The target is a DUF3168 domain-containing protein from Acinetobacter.

Target sequence: MNILPIFKTLQVSSEVVALVGNRIYEDIAPDKTPFPYIVWSTIGGEPSHNLDCPPQIDHLTYQLVVYDTQATRASNIRKQISAVLDPLCTITNLHPNHIERIGDINVFGRGFDANWWFDR

Starting nanobody, numbered sequentially along the chain: QVQLVESGGGLVQPGGSLRLSCAASGFTLSSSSVDGLGWFRQAPGQGLEAVAAIRASSGSTYYADSVKGRFTISRDNSKNTLYLQMNSLRAEDTAVYYCAANIRSSGNRRNSSNYWGQGTLVTVSS

Modelled complex:
Amino acid sequence: MNILPIFKTLQVSSEVVALVGNRIYEDIAPDKTPFPYIVWSTIGGEPSHNLDCPPQIDHLTYQLVVYDTQATRASNIRKQISAVLDPLCTITNLHPNHIERIGDINVFGRGFDANWWFDR
Amino acid sequence: QVQLVESGGGLVQPGGSLRLSCAASGFTLSSSSVDGLGWFRQAPGQGLEAVAAIRASSGSTYYADSVKGRFTISRDNSKNTLYLQMNSLRAEDTAVYYCAANIRSSGNRRNSSNYWGQGTLVTVSS
């Protein structure tokens, strides 16, 4: 159950929309998506410590990554995303700066992992 | 034992106002173990929707686009109570409203639990 869908949540921010528009995707972006764009995925959950019943996931861990051909712009977009999500989650891991060469193009990744408080 | 009890719901005409209260017991809203607080709603036949949330440590807030500018989340730590001020109410705001808290059980950010109230009904109808 996802009470706060990541796409809808980020679309509330005019700052995020101005930078990436609707280019926010689960798992994988469409081929030839213009930069910048955001990809998010669920990467795990923490089971309950309640021994009286089967373990339940109390929250889910999400990964979000901004992809861009401009390193500073990718980092700024991650900063804007973090501000939008601050009242909804705990950032547990800020990703190291990433670069990947795809053909003749350098693609910069800027991301984080977060525990979404009320997503069960 | 942690409890959250909502009050302040009822019948109101479109354009009216209500203030919901969420009284907390078994913990203090100002405790450093409290990560976040929020108001959620569920209309008949619909899924649960986040209405507003606040990070306890910073006071930063989230509002759903459908309520932005009309609803205000706030808290009074001396009364251990979370509030939702709802103005300019519309028929589509009709729902059961729940308050919720995310509370860490230790210093580990991965080890926290959600606590929910039992809900209060808000009906907006002429």

All structures and changes in binding here were computed, not measured.

## Trial 1: R109P and R110T

Both mutations fell in CDR3. Arg109 lay against target Thr90 and Thr92 and hydrogen-bonded to the backbone of Ile91 and Thr92, while Arg110 grazed target His59 and Asn115. After R109P and R110T, the binder showed a predicted gain in affinity and became the working design.

Pro109 only brushed target Thr90, Thr110 kept the faint contacts, and binder Tyr62 and Asp65 gained packing on target Val12. The local losses do not explain a gain, though proline may have stiffened the loop.

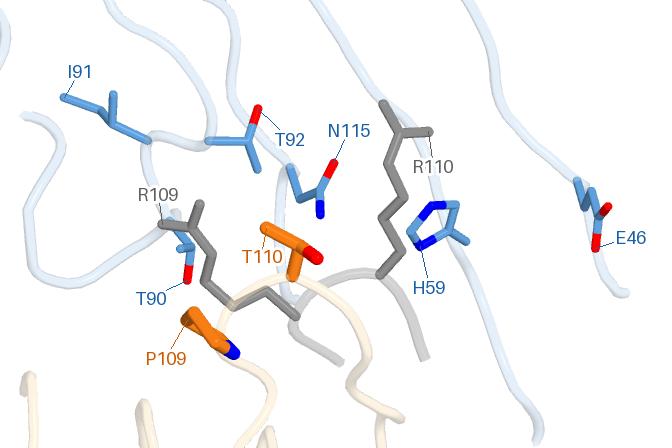
R109P and R110T near target His59, Thr90, Thr92 and Asn115, with old side chains gray, new ones orange and target residues blue. Throughout, dashed lines are the polar contacts of just the one model drawn; a bond that most other predictions lack is treated as absent in the text.

## Trial 2: N102D and N114D

In CDR3, Asn102 rested on target Trp117 and Phe118, and Asn114 touched Phe118 and hydrogen-bonded to the Trp117 backbone. Carrying both aspartates, the binder was predicted to attach far less firmly than the working design. No reliable pose emerged. Burying two negative charges beside aromatic rings was probably costly.

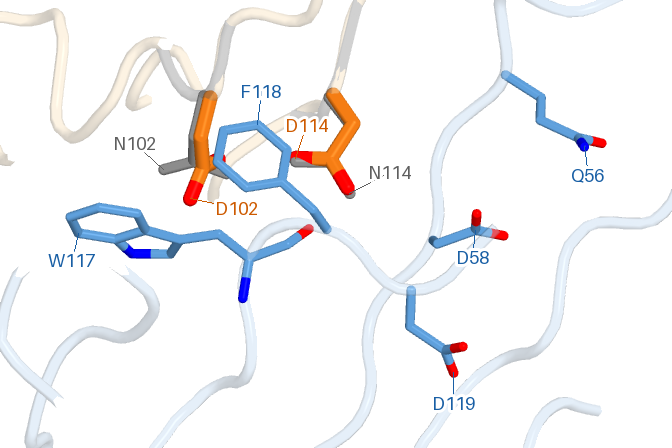
N102D and N114D laid onto the earlier pose, near target Asp58, Trp117, Phe118 and Asp119.

## Trial 3: R55K and S113K

CDR2's Arg55 formed a salt bridge with target Asp86, hydrogen-bonded to the backbone of Asp86 and Cys89, and packed against Asp86 and Trp117. CDR3's Ser113 skimmed target Ile57. By the model's reckoning, the double lysine variant was a much weaker binder.

Lys55 kept arginine's partners, while Lys113 found no lasting contact. Binder Tyr62 and Lys68 lost interactions with target Val12, and binder Ser112 and Trp116 gained them with target His59 and Ile57, suggesting a shifted fit.

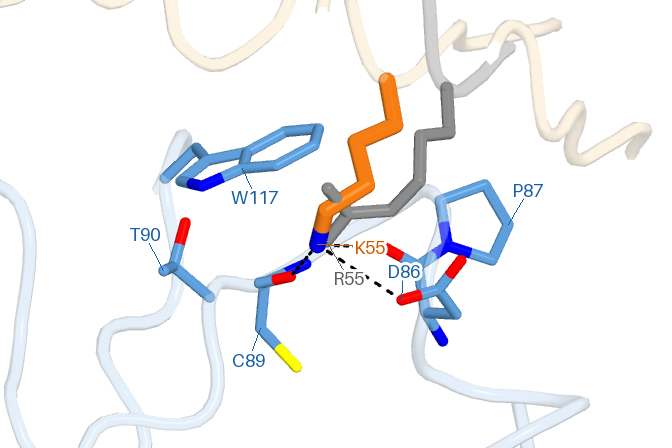
R55K with target Asp86, Cys89 and Trp117.

## Trial 4: D35G and G36S

In CDR1, Asp35 leaned on target Trp117, and Gly36 lightly touched Trp117 and Phe118. The D35G, G36S variant behaved in the model as a severely compromised binder and could not be placed with confidence. Lost packing or crowding by the serine could have been responsible.

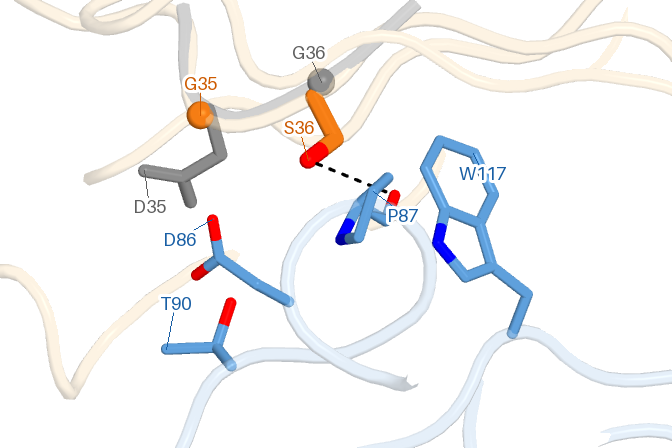
D35G and G36S near target Asp86, Pro87, Thr90 and Trp117.

## Trial 5: I54Y and N114I

CDR2's Ile54 just reached target Pro87, while Asn114 held the backbone of target Trp117. The prediction classed this pair as strongly affinity-reducing, with no dependable pose. Isoleucine's side chain cannot hydrogen-bond and tyrosine may have been too large, so either was a plausible cause.

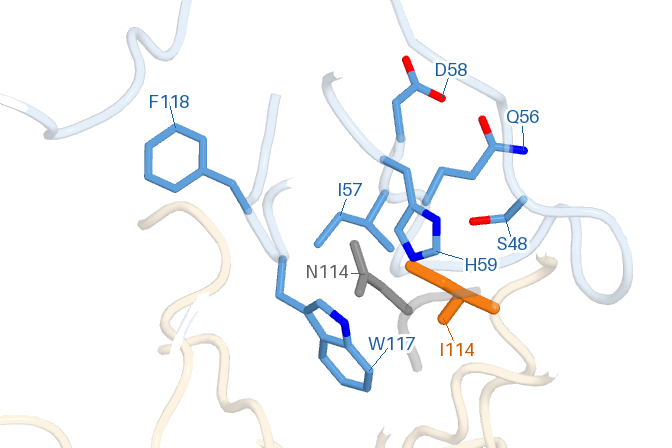
N114I with target Ile57, Asp58, Trp117 and Phe118.

## Trial 6: T110N and N114M

Binder Thr110 had marginal contact with target His59 and Asn115, whereas Asn114 engaged target Trp117 and Phe118. After T110N and N114M, computed affinity fell far below that of the working design. The pose was uncertain, but losing the amide at 114 was again a reasonable suspect.

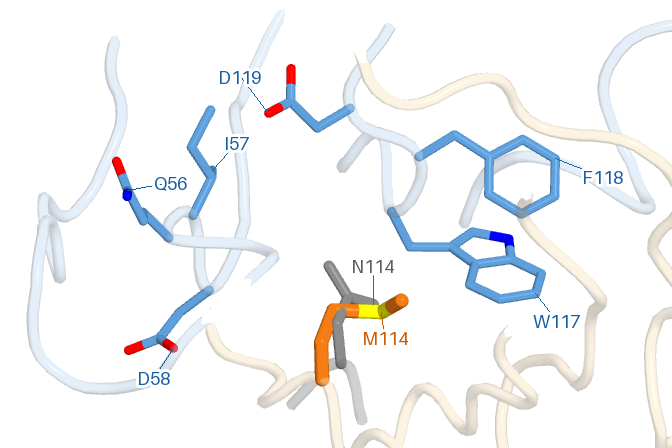
N114M beside target Asp58, Trp117, Phe118 and Asp119.

## Trial 7: R55K and T110Y

These mutations replaced the arginine paired with target Asp86 and the threonine near target His59 and Asn115. Carrying them, the binder was expected to attach less firmly.

Lys55 retained the salt bridge and backbone bonds, and Tyr110 only grazed a wider patch, including target Glu46, Thr61 and Thr92. The contacts offered no clear reason for the loss.

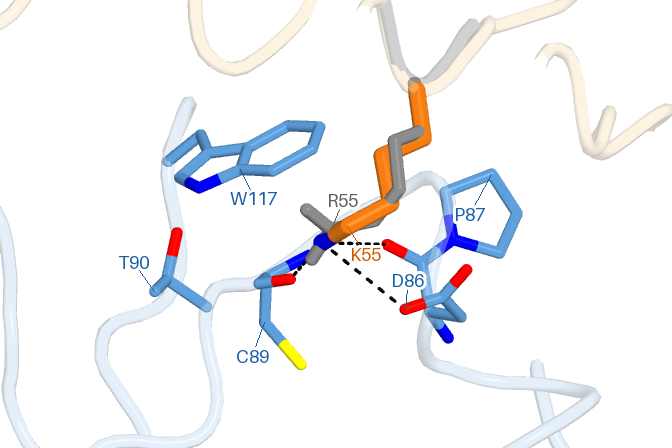
R55K among target Asp86, Pro87, Cys89 and Trp117.

## Trial 8: S58M

Ser58 in CDR2 hydrogen-bonded to target Asp86. The model judged S58M a far weaker binder than the working design.

Met58 made no stable contact. Binder Tyr62 and Asp65 came off target Val12, although binder Asp35 and Ser112 gained hydrogen bonds to target Thr90 and His59. A small hydroxyl suits a carboxylate, and losing that pairing probably drove the drop.

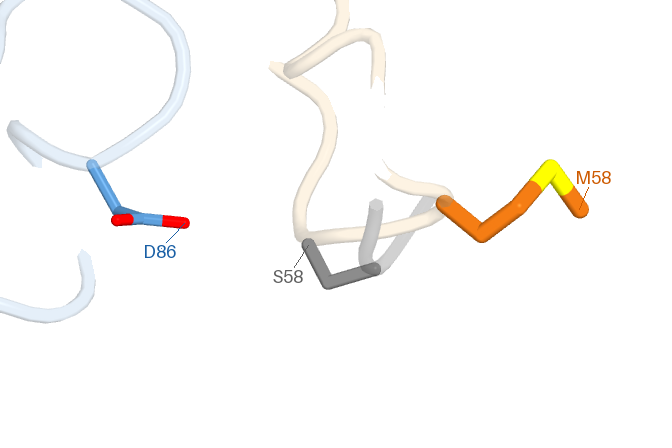
S58M next to target Asp86.

## Trial 9: L37M

CDR1's Leu37 made glancing contact with target Phe118. In the prediction, L37M behaved about the same as the working design and was not kept. Met37 touched the ring just as lightly, and binder Ala53 gained packing on target Leu88. Similar hydrophobic side chains apparently served equally well.

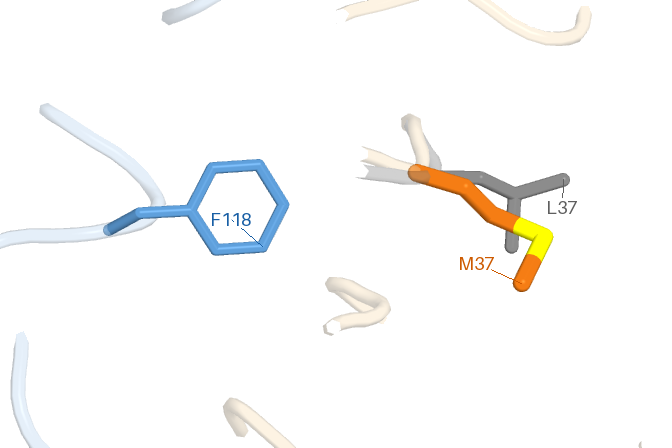
L37M next to target Phe118.

## Trial 10: D35I and S113T

Binder Asp35 sat against target Trp117, and Ser113 brushed target Ile57. Together, D35I and S113T were predicted to be affinity-reducing.

Ile35 stayed on Trp117, Thr113 skimmed target Asp58, and binder Glu49 and Ala53 picked up target Lys8 and Leu88. These contacts did not account for the decline.

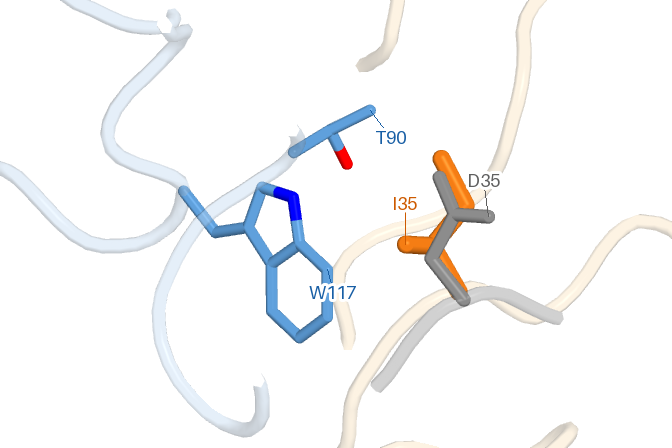
D35I with target Thr90 and Trp117.

## Trial 11: R55K and N114H

Binder Arg55 gripped target Asp86 and Cys89, and Asn114 met target Trp117 and Phe118. After R55K and N114H, the binder showed a large predicted loss in affinity.

Lys55 kept the salt bridge but lost both backbone hydrogen bonds. His114 kept the Trp117 bond, added one to target Asp119 and spread onto Ile57, Asp58 and His59. The bigger ring may have pushed the interface out of register despite its extra contacts.

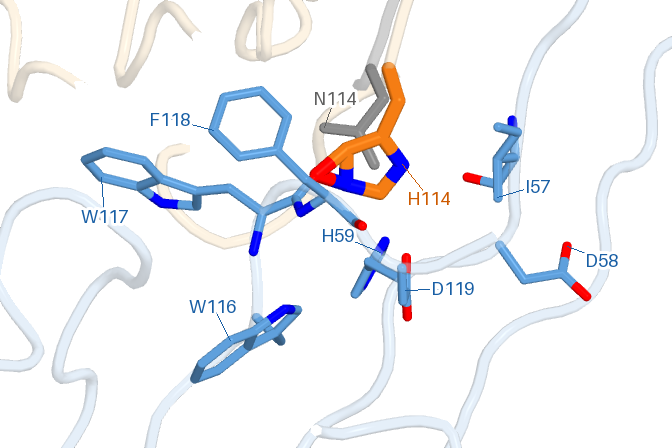
N114H among target Ile57, Asp58, His59, Trp117, Phe118 and Asp119.

## Trial 12: R55K

Here Arg55, the partner of target Asp86, Cys89 and Trp117, changed alone. With lysine there, the modelled binder attached less firmly.

The local contacts survived and binder Asp35 bonded to target Thr90, but binder Tyr62 left target Thr9 and Val12, and binder Lys68 lost its Val12 hydrogen bond. Arginine's broad guanidinium probably set the geometry better. The steeper losses in trials 3 and 11 suggested that S113K and N114H had added costs of their own.

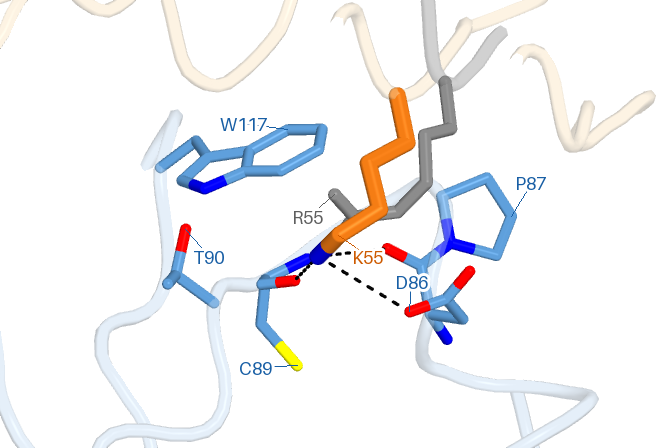
R55K facing target Asp86, Cys89, Thr90 and Trp117.

## Trial 13: N102V and P109H

Binder Asn102 packed against target Trp117 and Phe118, while Pro109 scarcely reached target Thr90. By the model's reckoning, this variant was a weaker binder.

Val102 still met both rings, and His109 had no persistent partner. Losing either the polar amide or proline's rigidity could have mattered.

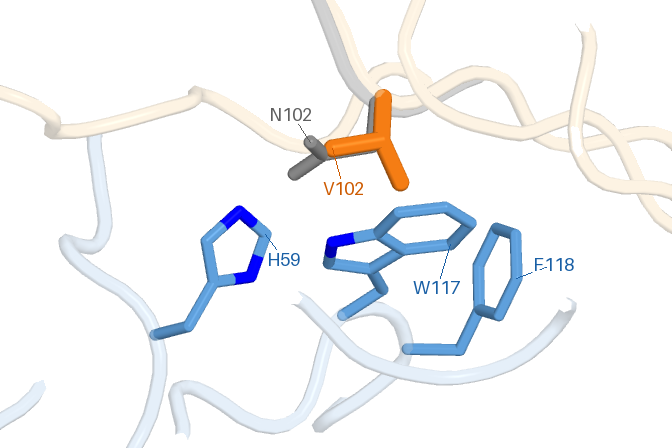
N102V with target His59, Trp117 and Phe118.

## Trial 14: G36S

Binder Gly36 lay at the edge of target Trp117 and Phe118. G36S alone behaved as a badly compromised binder in the computation, without a trustworthy pose. It was therefore enough to explain trial 4. The position probably needed glycine's small size or backbone freedom.

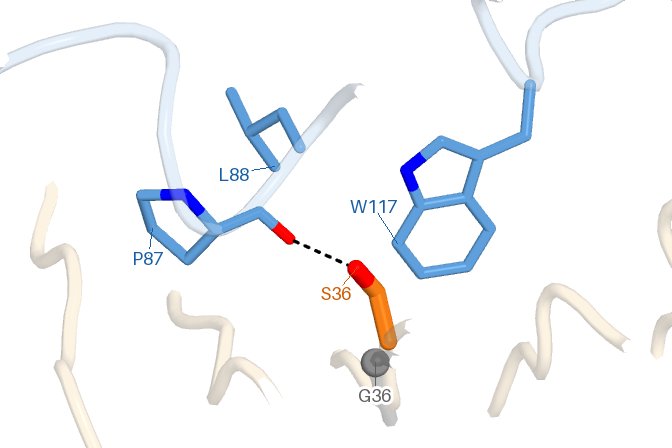
G36S near target Pro87, Leu88 and Trp117.

## Trial 15: N102F and N114V

Both CDR3 asparagines on target Trp117 and Phe118 became hydrophobic residues. The pair was computed to be sharply affinity-reducing, and its placement was unresolved. Although aromatic, this patch seemed to need compact polar partners, perhaps to satisfy its backbone.

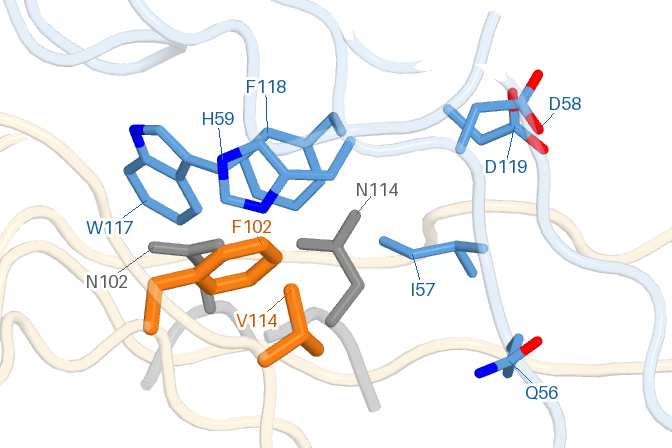
N102F and N114V near target His59, Trp117 and Phe118.

## Trial 16: S60R

CDR2's Ser60 hydrogen-bonded to target Asp86. After S60R, predicted affinity rose, and this variant became the working design.

Arg60 formed a salt bridge with Asp86 and lay along target Ala83 and Pro87. It likely helped by keeping a polar partner for the carboxylate while adding opposite charge and more packing.

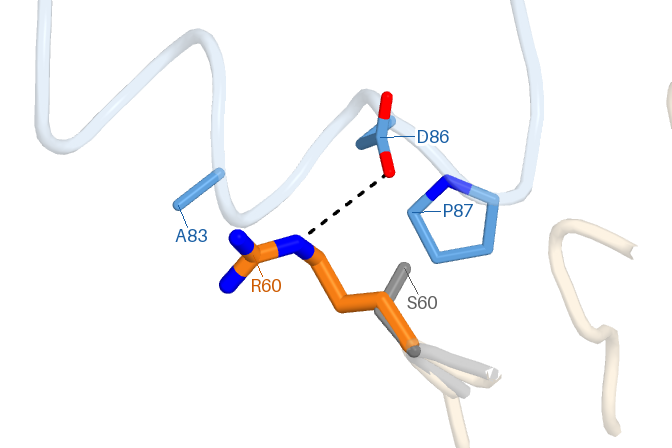
S60R with target Ala83, Asp86 and Pro87.

## Trial 17: G38D and S113K

CDR1's Gly38 grazed target Phe118, and binder Ser113 now had no regular contact. Carrying G38D and S113K, the binder was predicted to hold far less firmly, and no convincing pose was found. A carboxylate crowded against Phe118 could explain this, though S113K was already suspect.

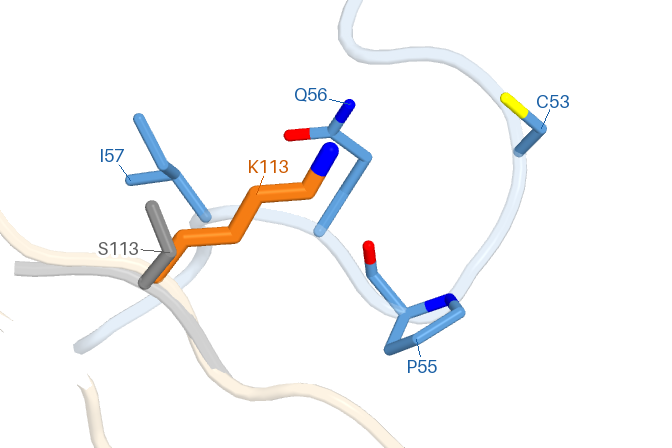
S113K laid onto the earlier pose, near target Cys53, Pro55, Gln56 and Ile57.

## Trial 18: D35Q and T110K

Binder Asp35 rested on target Trp117, and Thr110 by now packed against target Thr92. The model rated this variant a stronger binder, and both mutations were kept.

Gln35 and Lys110 retained those partners, while binder Tyr98 gained contact with target Arg120. Removing a negative charge beside the tryptophan or lengthening residue 110 may have helped, but neither mutation was tested alone.

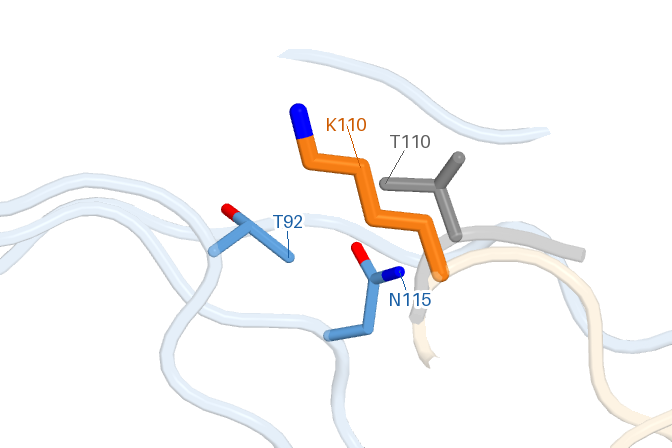
T110K with target Thr92 and Asn115.

## The final design

The best design differed from the start by D35Q, S60R, R109P and R110K. It was predicted to bind far better than the starting nanobody, with moderate confidence in the modelled interface.

Final sequence: QVQLVESGGGLVQPGGSLRLSCAASGFTLSSSSVQGLGWFRQAPGQGLEAVAAIRASSGRTYYADSVKGRFTISRDNSKNTLYLQMNSLRAEDTAVYYCAANIRSSGNPKNSSNYWGQGTLVTVSS

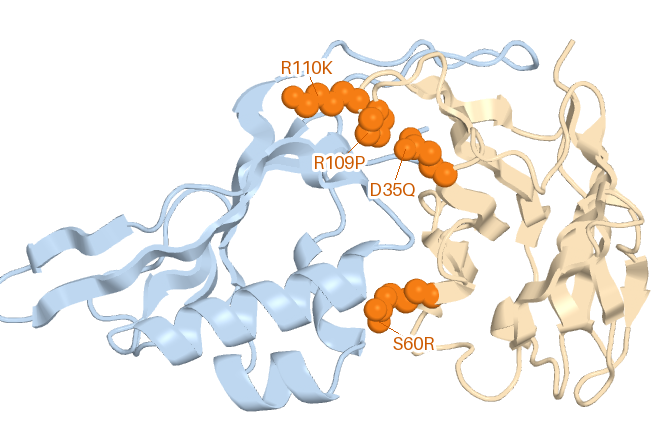
The final complex, with the target pale blue, the binder pale orange and side chains that differ from the start as orange spheres.

## What this target wants

The predictions favored surrounding target Asp86 with hydrogen-bond donors and positive charge from CDR2: arginine at 55 and 60, and serine at 58. Lysine at 55 and methionine at 58 each weakened predicted binding on their own.

Around target Trp117 and Phe118, they favored neutral amides at binder positions 35, 102 and 114, and glycine at 36 and probably 38. Of these preferences, only Gly36 was isolated by a single mutation. Binder Phe40, Ala100 and Trp116 also packed against Phe118, and binder Tyr62 covered target Thr9, Val12, Pro87 and Leu88, although none of these was varied. Binder positions 109 and 110 allowed change, ending as proline and lysine.

The predictions argued against enlarging the two glycines or swapping the two asparagines for acidic, hydrophobic or bulkier residues, even where the replacement touched more of the target.